The binder covers a patch of an RNA methyltransferase from Flavobacterium where several strands and their neighbouring loops present aromatic side chains, methionines and charged groups. It is a 94-residue helical minibinder that meets this surface mainly with its third helix. All structures and changes in binding described here are computed, not measured.

Target: MPFDENNAQRIRTFLQHKEADFFEKKMFGGLVFMVDEKLCCGTRIDKKVGENLLLCRIDDKTYAEALERDDILPMPNAERPMKNYIFITENGWKRNQDLEFWLQKCLDFNPQAKSSKKK

Starting binder: GRLREVFKLYEEFLERALRLGLIDEEEFEEYMEAVREFVEMVEEYERRREEGEEDEEEEEEEEEELQVAKAFFMMFMEDFKIDVLEVMRRRLQQ

Structure prediction before any mutation:
Amino acid sequence: MPFDENNAQRIRTFLQHKEADFFEKKMFGGLVFMVDEKLCCGTRIDKKVGENLLLCRIDDKTYAEALERDDILPMPNAERPMKNYIFITENGWKRNQDLEFWLQKCLDFNPQAKSSKKK
Amino acid sequence: GRLREVFKLYEEFLERALRLGLIDEEEFEEYMEAVREFVEMVEEYERRREEGEEDEEEEEEEEEELQVAKAFFMMFMEDFKIDVLEVMRRRLQQ
């Protein structure tokens, strides 16, 4: 399975509880959650490391703090680091309070995130 | 460009993997659709840049979204390669 439906439901439930205006979008075996037409978070399974990953789009401060942890993976990018995007490895979000911490950081950043679609 | 040549190699690899029975038809269609979808995303991005249809802010966000999609695509194709190599290993051990 390219993503775990139970973990997708955990994210979905949080966003619903927060009354976020979101939709889901499949992306090459993963699932991303678009909030207010902007990428907010997502999830996928990575066979190479054998883990369920949480994709987070977060502010500069949270990103810098996350890089000091041992339960993260940077986004793959041959050209440059992708600022504000990070994967949280399974131990970093298996507890519900840890998932909620990361998802709240994603929601807090979301209004500042730029969108390719203008109204 | 070079990226289009890389995509052509992915397609040829998938076709050969199907012929050799390393993947089935359902797997082939899934991976081939992913390759075609990502090619379309890249070509659309490049066309918009050449035509100058987007302002600078929109161009930056489109580039970031493309890089996220590229990361997911690369991981998806890596998963495929791992599976195929495992099938090949098992056949050589028979």
């Amino acid at each position: 399975m390219p993503f775990d439906e139970n973990n997708a439901q955990r994210i979905r439930t949080f966003l619903q509880h927060k009354e976020a205006d979101f939709f889901e979008k499949k992306m090459f075996g993963g699932l991303v959650f678009m909030v207010d037409e902007k990428l907010c978070c997502g999830t996928r399974i990575d066979k190479k490391v054998g883990e369920n990953l949480l994709l987070c789009r977060i502010d500069d401060k949270t990103y810098a703090e996350a890089l000091e942890r041992d339960d993260i993976l940077p986004m793959p990018n041959a050209e440059r680091p992708m600022k504000n995007y990070i994967f949280i490895t399974e131990n970093g979000w298996k507890r519900n309070q840890d998932l909620e911490f990361w998802l709240q950081k994603c929601l807090d950043f979301n209004p500042q995130a730029k969108s390719s679609k203008k109204k | 460009g070079r990226l289009r040549e890389v995509f052509k190699l992915y397609e040829e690899f998938l076709e050969r993997a199907l012929r050799l029975g390393l993947i089935d038809e359902e797997e082939f269609e899934e991976y081939m659709e992913a390759v075609r979808e990502f090619v379309e995303m890249v070509e659309e991005y490049e066309r918009r840049r050449e035509e100058g249809e987007e302002d600078e802010e929109e161009e930056e966000e489109e580039e970031e979204e493309l890089q996220v999609a590229k990361a997911f695509f690369m991981m998806f194709m890596e998963d495929f390669k791992i599976d195929v190599l495992e099938v090949m290993r098992r056949r050589l051990q028979q």

Each mutant is compared with the parent sequence, the best design up to that point.

## Positions 60 and 61

Q: Is the binder worse after E60G and E61V?

A: No, it is predicted to bind about the same. Gly60 gives up a salt bridge to target Lys114. Val61 loses one to Arg57 but still lies against target residues 114 to 116. These bridges seem dispensable in the starting design. The parent sequence stays.

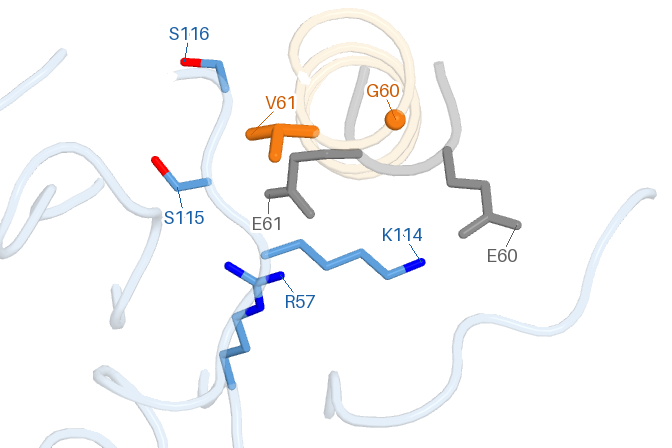
E60G and E61V near target Arg57, Lys114, Ser115 and Ser116, with old side chains gray, new ones orange and target residues blue. Only one of the repeated predictions is pictured each time, with dashes for its possible hydrogen bonds; the text goes by what most predictions agree on, which may be fewer bonds.

## Positions 34 and 57

Q: Are A34S and E57T worth making?

A: Probably not; binding is predicted to fall. Ser34, in helix 2, adds a hydrogen bond to the backbone of target Phe28, but binder Glu37 and Met41 leave that ring. Thr57 loses a glancing contact with target Lys114. Poorer packing around Phe28 may be the cost. Both mutations are dropped.

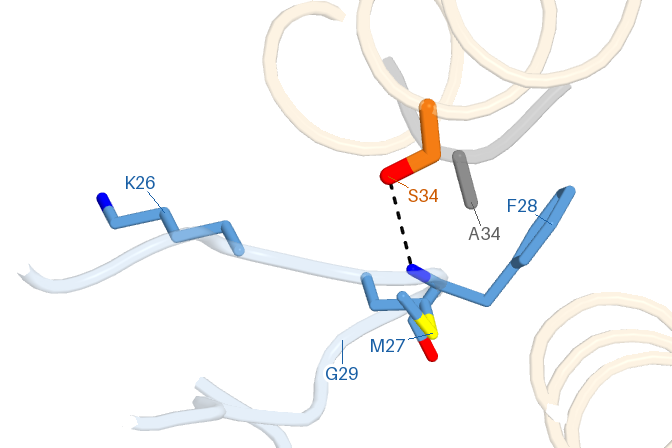
A34S beside target Phe28 and Gly29, with the old binder laid onto the new pose.

## Position 71

Q: Does A71V impair binding?

A: No, it improves predicted binding. Ala71 touches target Pro76, whereas valine also reaches target Met75, probably filling nonpolar space. Binder Phe72 gains a backbone hydrogen bond to target Arg44. This mutant becomes the parent sequence.

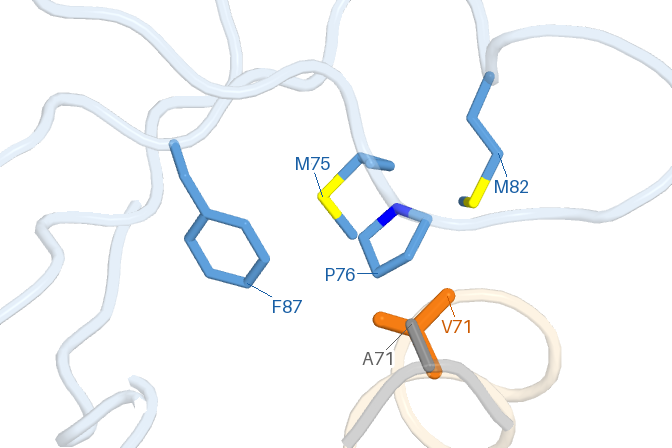
A71V among target Met75, Pro76, Met82 and Phe87.

## Positions 19 and 37

Q: Do R19G and E37A hurt binding?

A: No, predicted binding is essentially unchanged. Position 19, in helix 1, makes no lasting target contact. Glu37 rests on target Phe28 and alanine only grazes it, suggesting that this contact matters little. Neither mutation is kept.

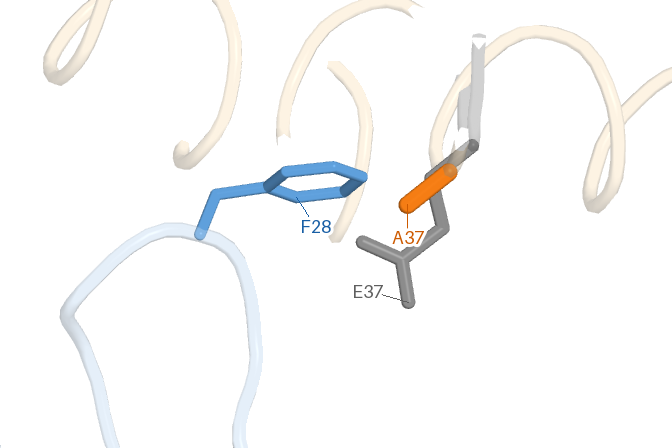
E37A beside target Phe28.

## Positions 74 and 76

Q: Is the binder worse after M74R and F76Y?

A: No, it is predicted to bind better. Met74 has no stable partner, while arginine forms a salt bridge with target Glu79 and a hydrogen bond to the Asn77 backbone. Tyr76 covers target Phe28 and Gly29 as phenylalanine does. Elsewhere, binder Glu63 and Glu64 gain bridges to target Arg80. Arg74 is a plausible source of the gain, but is not tested alone. Both mutations carry forward.

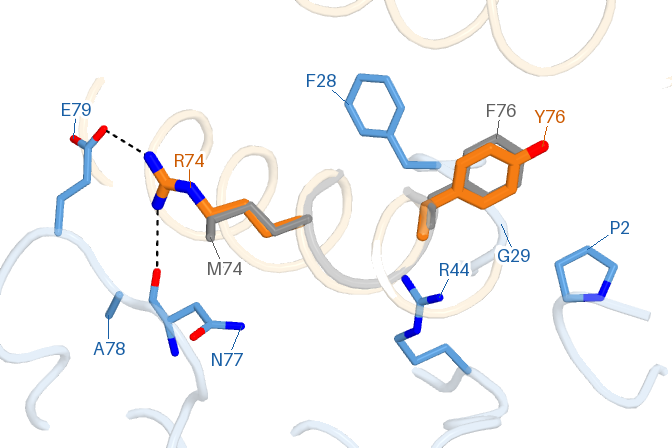
M74R and F76Y with target Phe28, Gly29, Asn77 and Glu79.

## Position 83

Q: Is D83S worth making?

A: Not for binding; no change is expected. Serine trades the salt bridge to target Lys47 for a hydrogen bond, so a neutral polar partner apparently suffices. The parent sequence keeps Asp83.

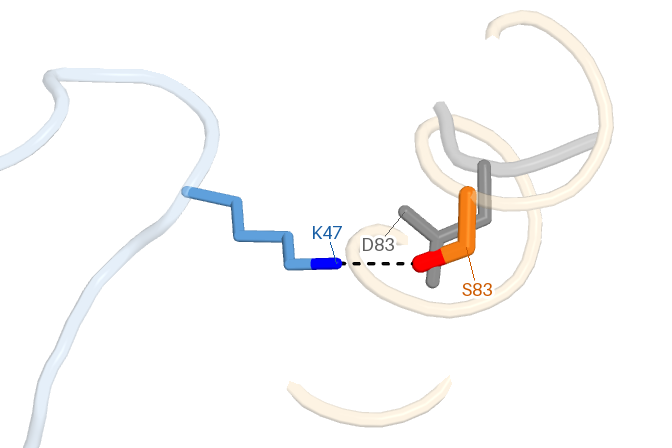
D83S beside target Lys47.

## Positions 68 and 72

Q: Do V68I and F72A impair binding?

A: Yes, predicted binding is severely impaired. Phe72 nestles among target Met27, Gly30, Val32, Arg44, Leu55 and Phe87, while alanine reaches only Met27 and Phe28. Ile68 keeps target Tyr85 but exchanges Leu39 for Met82. Emptying the ring's largely nonpolar pocket is the likeliest cause, though isoleucine may contribute. Both are discarded.

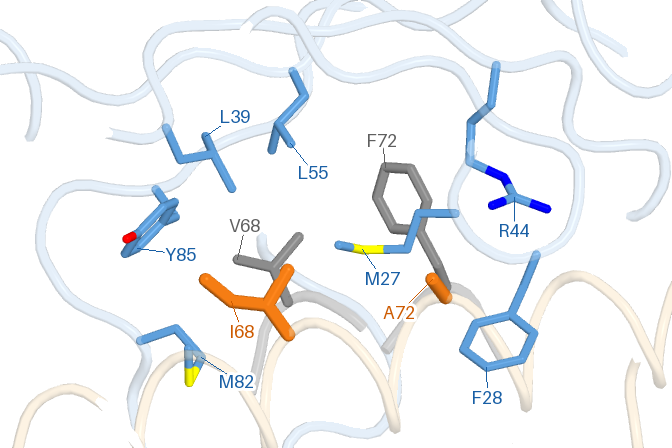
V68I and F72A with target Met27, Phe28, Leu39, Leu55, Met82 and Tyr85.

## Position 64

Q: Does E64A hurt binding?

A: Yes, it is predicted to hurt. Glu64 bridges to target Arg57 and Arg80 and hydrogen-bonds to Tyr85; alanine merely brushes Tyr85. Binder Phe72 also loses part of its pocket, so the glutamate may help seat the helix. Glu64 stays.

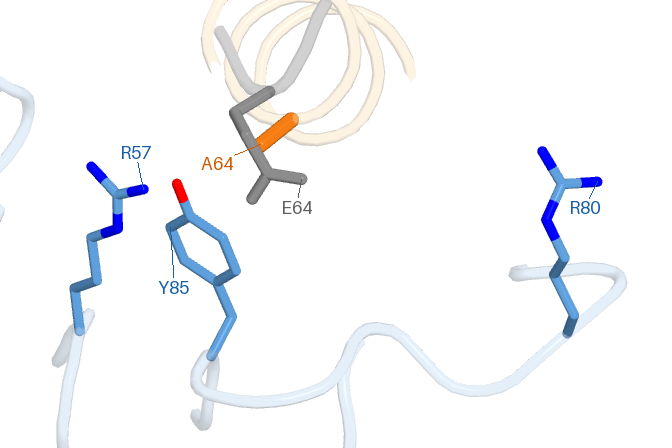
E64A with target Arg57, Arg80 and Tyr85.

## Positions 61 and 74

Q: Is the binder worse after E61F and R74Q?

A: Yes, it is predicted to bind worse. Phe61 lies against target Lys114, giving up glutamate's bonds to Arg57 and the Leu39 backbone. Uncharged Gln74 loses target Glu79 and only skims Asn77. Either loss could explain the decline, and neither mutation is adopted.

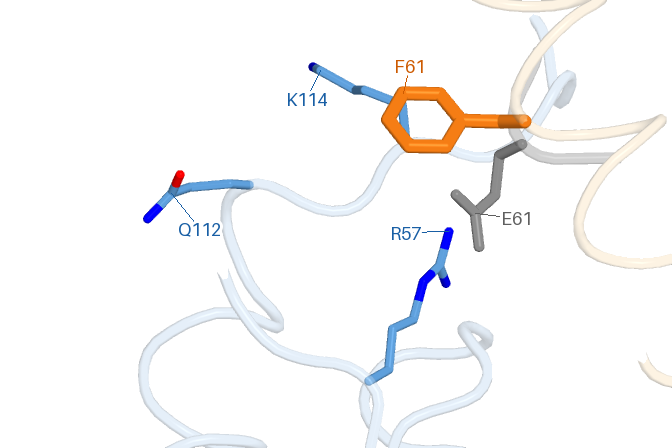
E61F near target Arg57, Gln112 and Lys114, with the old binder laid onto the new pose.

## Positions 56 and 76

Q: Are E56L and Y76F worth making?

A: Probably not; weaker binding is predicted. Position 56 has no consistent target contact either way. Phe76 keeps target Phe28 but loses Gly29, and binder Glu64 loses its bridge to Arg57. This hints that tyrosine is useful, but Leu56 could be responsible. The parent sequence stands.

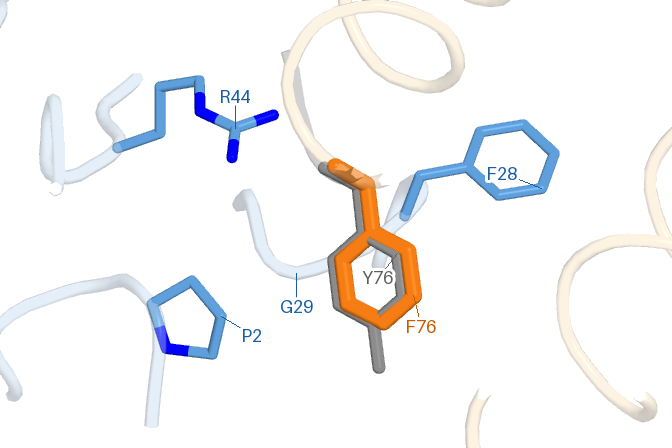
Y76F with target Pro2, Phe28, Gly29 and Arg44.

## Positions 61 and 64

Q: Do E61R and E64K impair binding?

A: Yes, binding is predicted to suffer. Both glutamates pair with target Arg57, and their positive replacements keep only faint contacts. Charge reversal removes the salt bridges and probably adds repulsion from this basic patch. The glutamates remain.

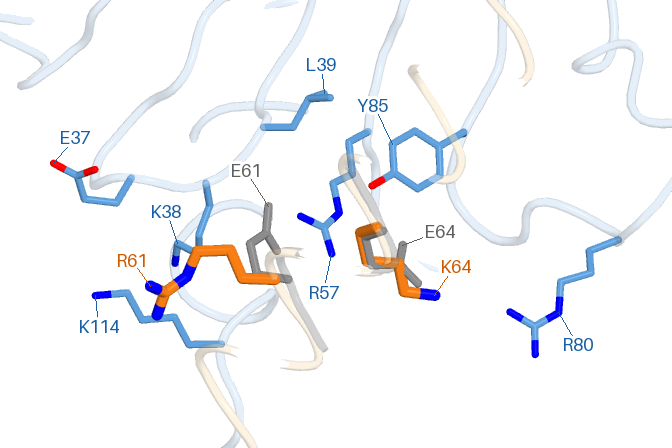
E61R and E64K with target Lys38, Arg57, Arg80 and Tyr85.

## Positions 67 and 71

Q: Do Q67N and V71H hurt binding?

A: Yes, a large loss is predicted. Gln67 rests on target Arg80 and Met82, which the shorter asparagine scarcely reaches. His71 keeps target Met75 but leaves Pro76 and Ala78 for Phe87. A bulkier, polar ring may fit valine's niche poorly, though the two effects cannot be separated. Neither is retained.

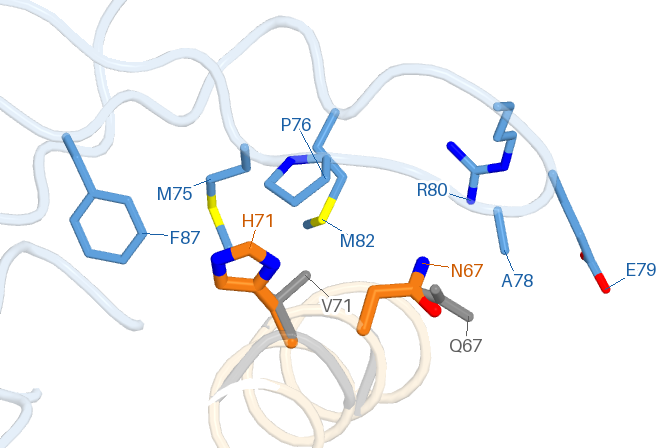
Q67N and V71H with target Met75, Pro76, Ala78, Arg80, Met82 and Phe87.

## Position 69

Q: Is the binder worse after A69Y?

A: Yes, weaker binding is expected. Tyrosine keeps alanine's contacts with target Met27 and Phe28 and adds a hydrogen bond to Lys25. However, binder Glu61 loses target Lys38 and Leu39, and Glu64 loses Arg57. The larger ring may nudge the helix out of place. Ala69 stays.

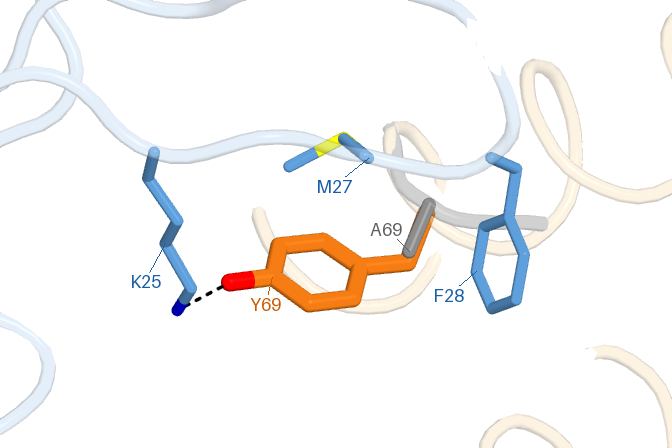
A69Y with target Lys25, Met27 and Phe28.

## Alanine at 59

Q: Is E59A worth making?

A: Not for binding; no change is predicted. Neither side chain holds onto the target, so there seems little to lose or gain. The parent sequence is unchanged.

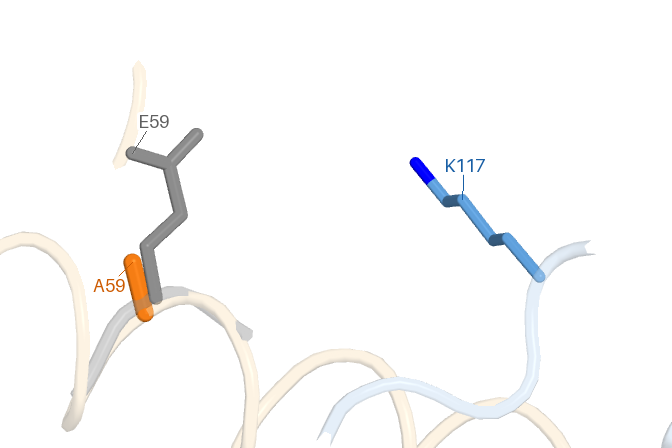
E59A near target Lys117.

## Isoleucine at 59

Q: Does E59I impair binding?

A: No; predicted binding is left intact. The larger nonpolar side chain finds no lasting partner either, and a new contact between binder Glu65 and target Lys25 brings no evident benefit. Glu59 stays.

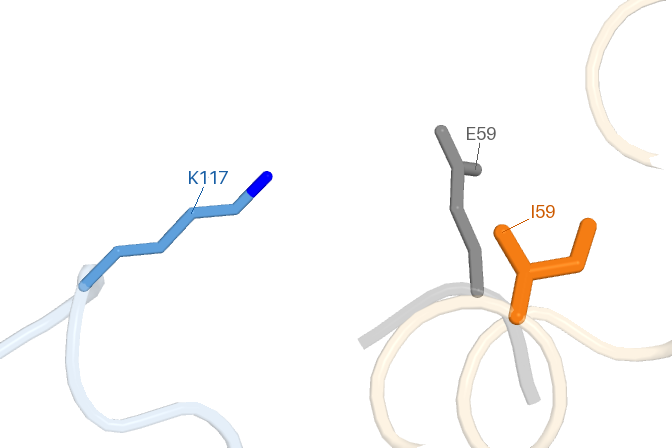
E59I near target Lys117.

## Position 60

Q: Does E60K hurt binding?

A: No, computed binding is essentially unchanged. In this parent sequence, neither glutamate nor lysine at 60 steadily engages the target, which probably explains why charge reversal is tolerated. The mutation is not kept.

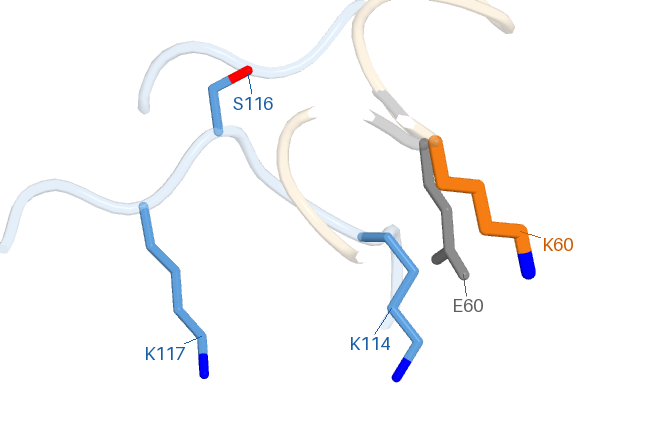
E60K near target Lys114, Ser116 and Lys117.

## What the target favors

The best design carries A71V, M74R and F76Y. It is predicted to bind better than the starting binder, with a confidently modelled interface.

Final binder: GRLREVFKLYEEFLERALRLGLIDEEEFEEYMEAVREFVEMVEEYERRREEGEEDEEEEEEEEEELQVAKVFFRMYMEDFKIDVLEVMRRRLQQ

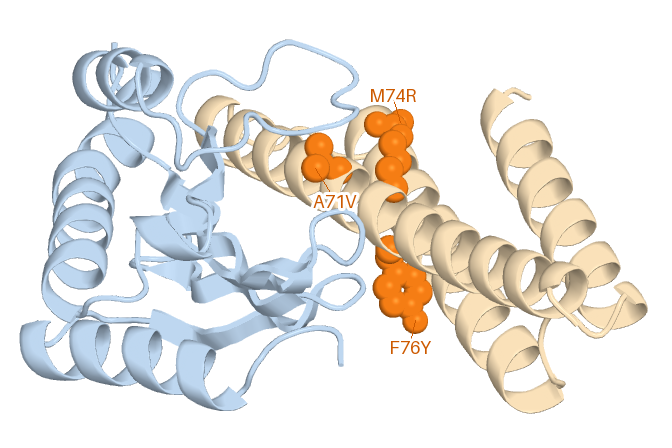
The final complex, with the target pale blue, the binder pale orange and side chains that differ from the start as orange spheres.

The predictions favor a helix with a nonpolar centre and matched charges around it. On the binder, that means a large aromatic at 72 for the pocket by target Val32, Leu55 and Phe87, valine at 71 against target Met75 and Pro76, and a small residue at 69. Glutamate at 64 suits target Arg57, Arg80 and Tyr85. Glu61, Gln67, Arg74 and Tyr76 also appear useful, though each is changed only alongside another residue. Binder Phe38, Met41, Phe73 and Tyr76 together cover target Phe28.

Binder positions 59 and 60 tolerate varied side chains, and 83 accepts serine. The predictions argue against emptying the Phe72 pocket, putting bulky rings at 69 or 71, or facing the target's arginines with positive charge. An added hydrogen bond, as at 34 or 69, need not improve predicted binding when other contacts are lost.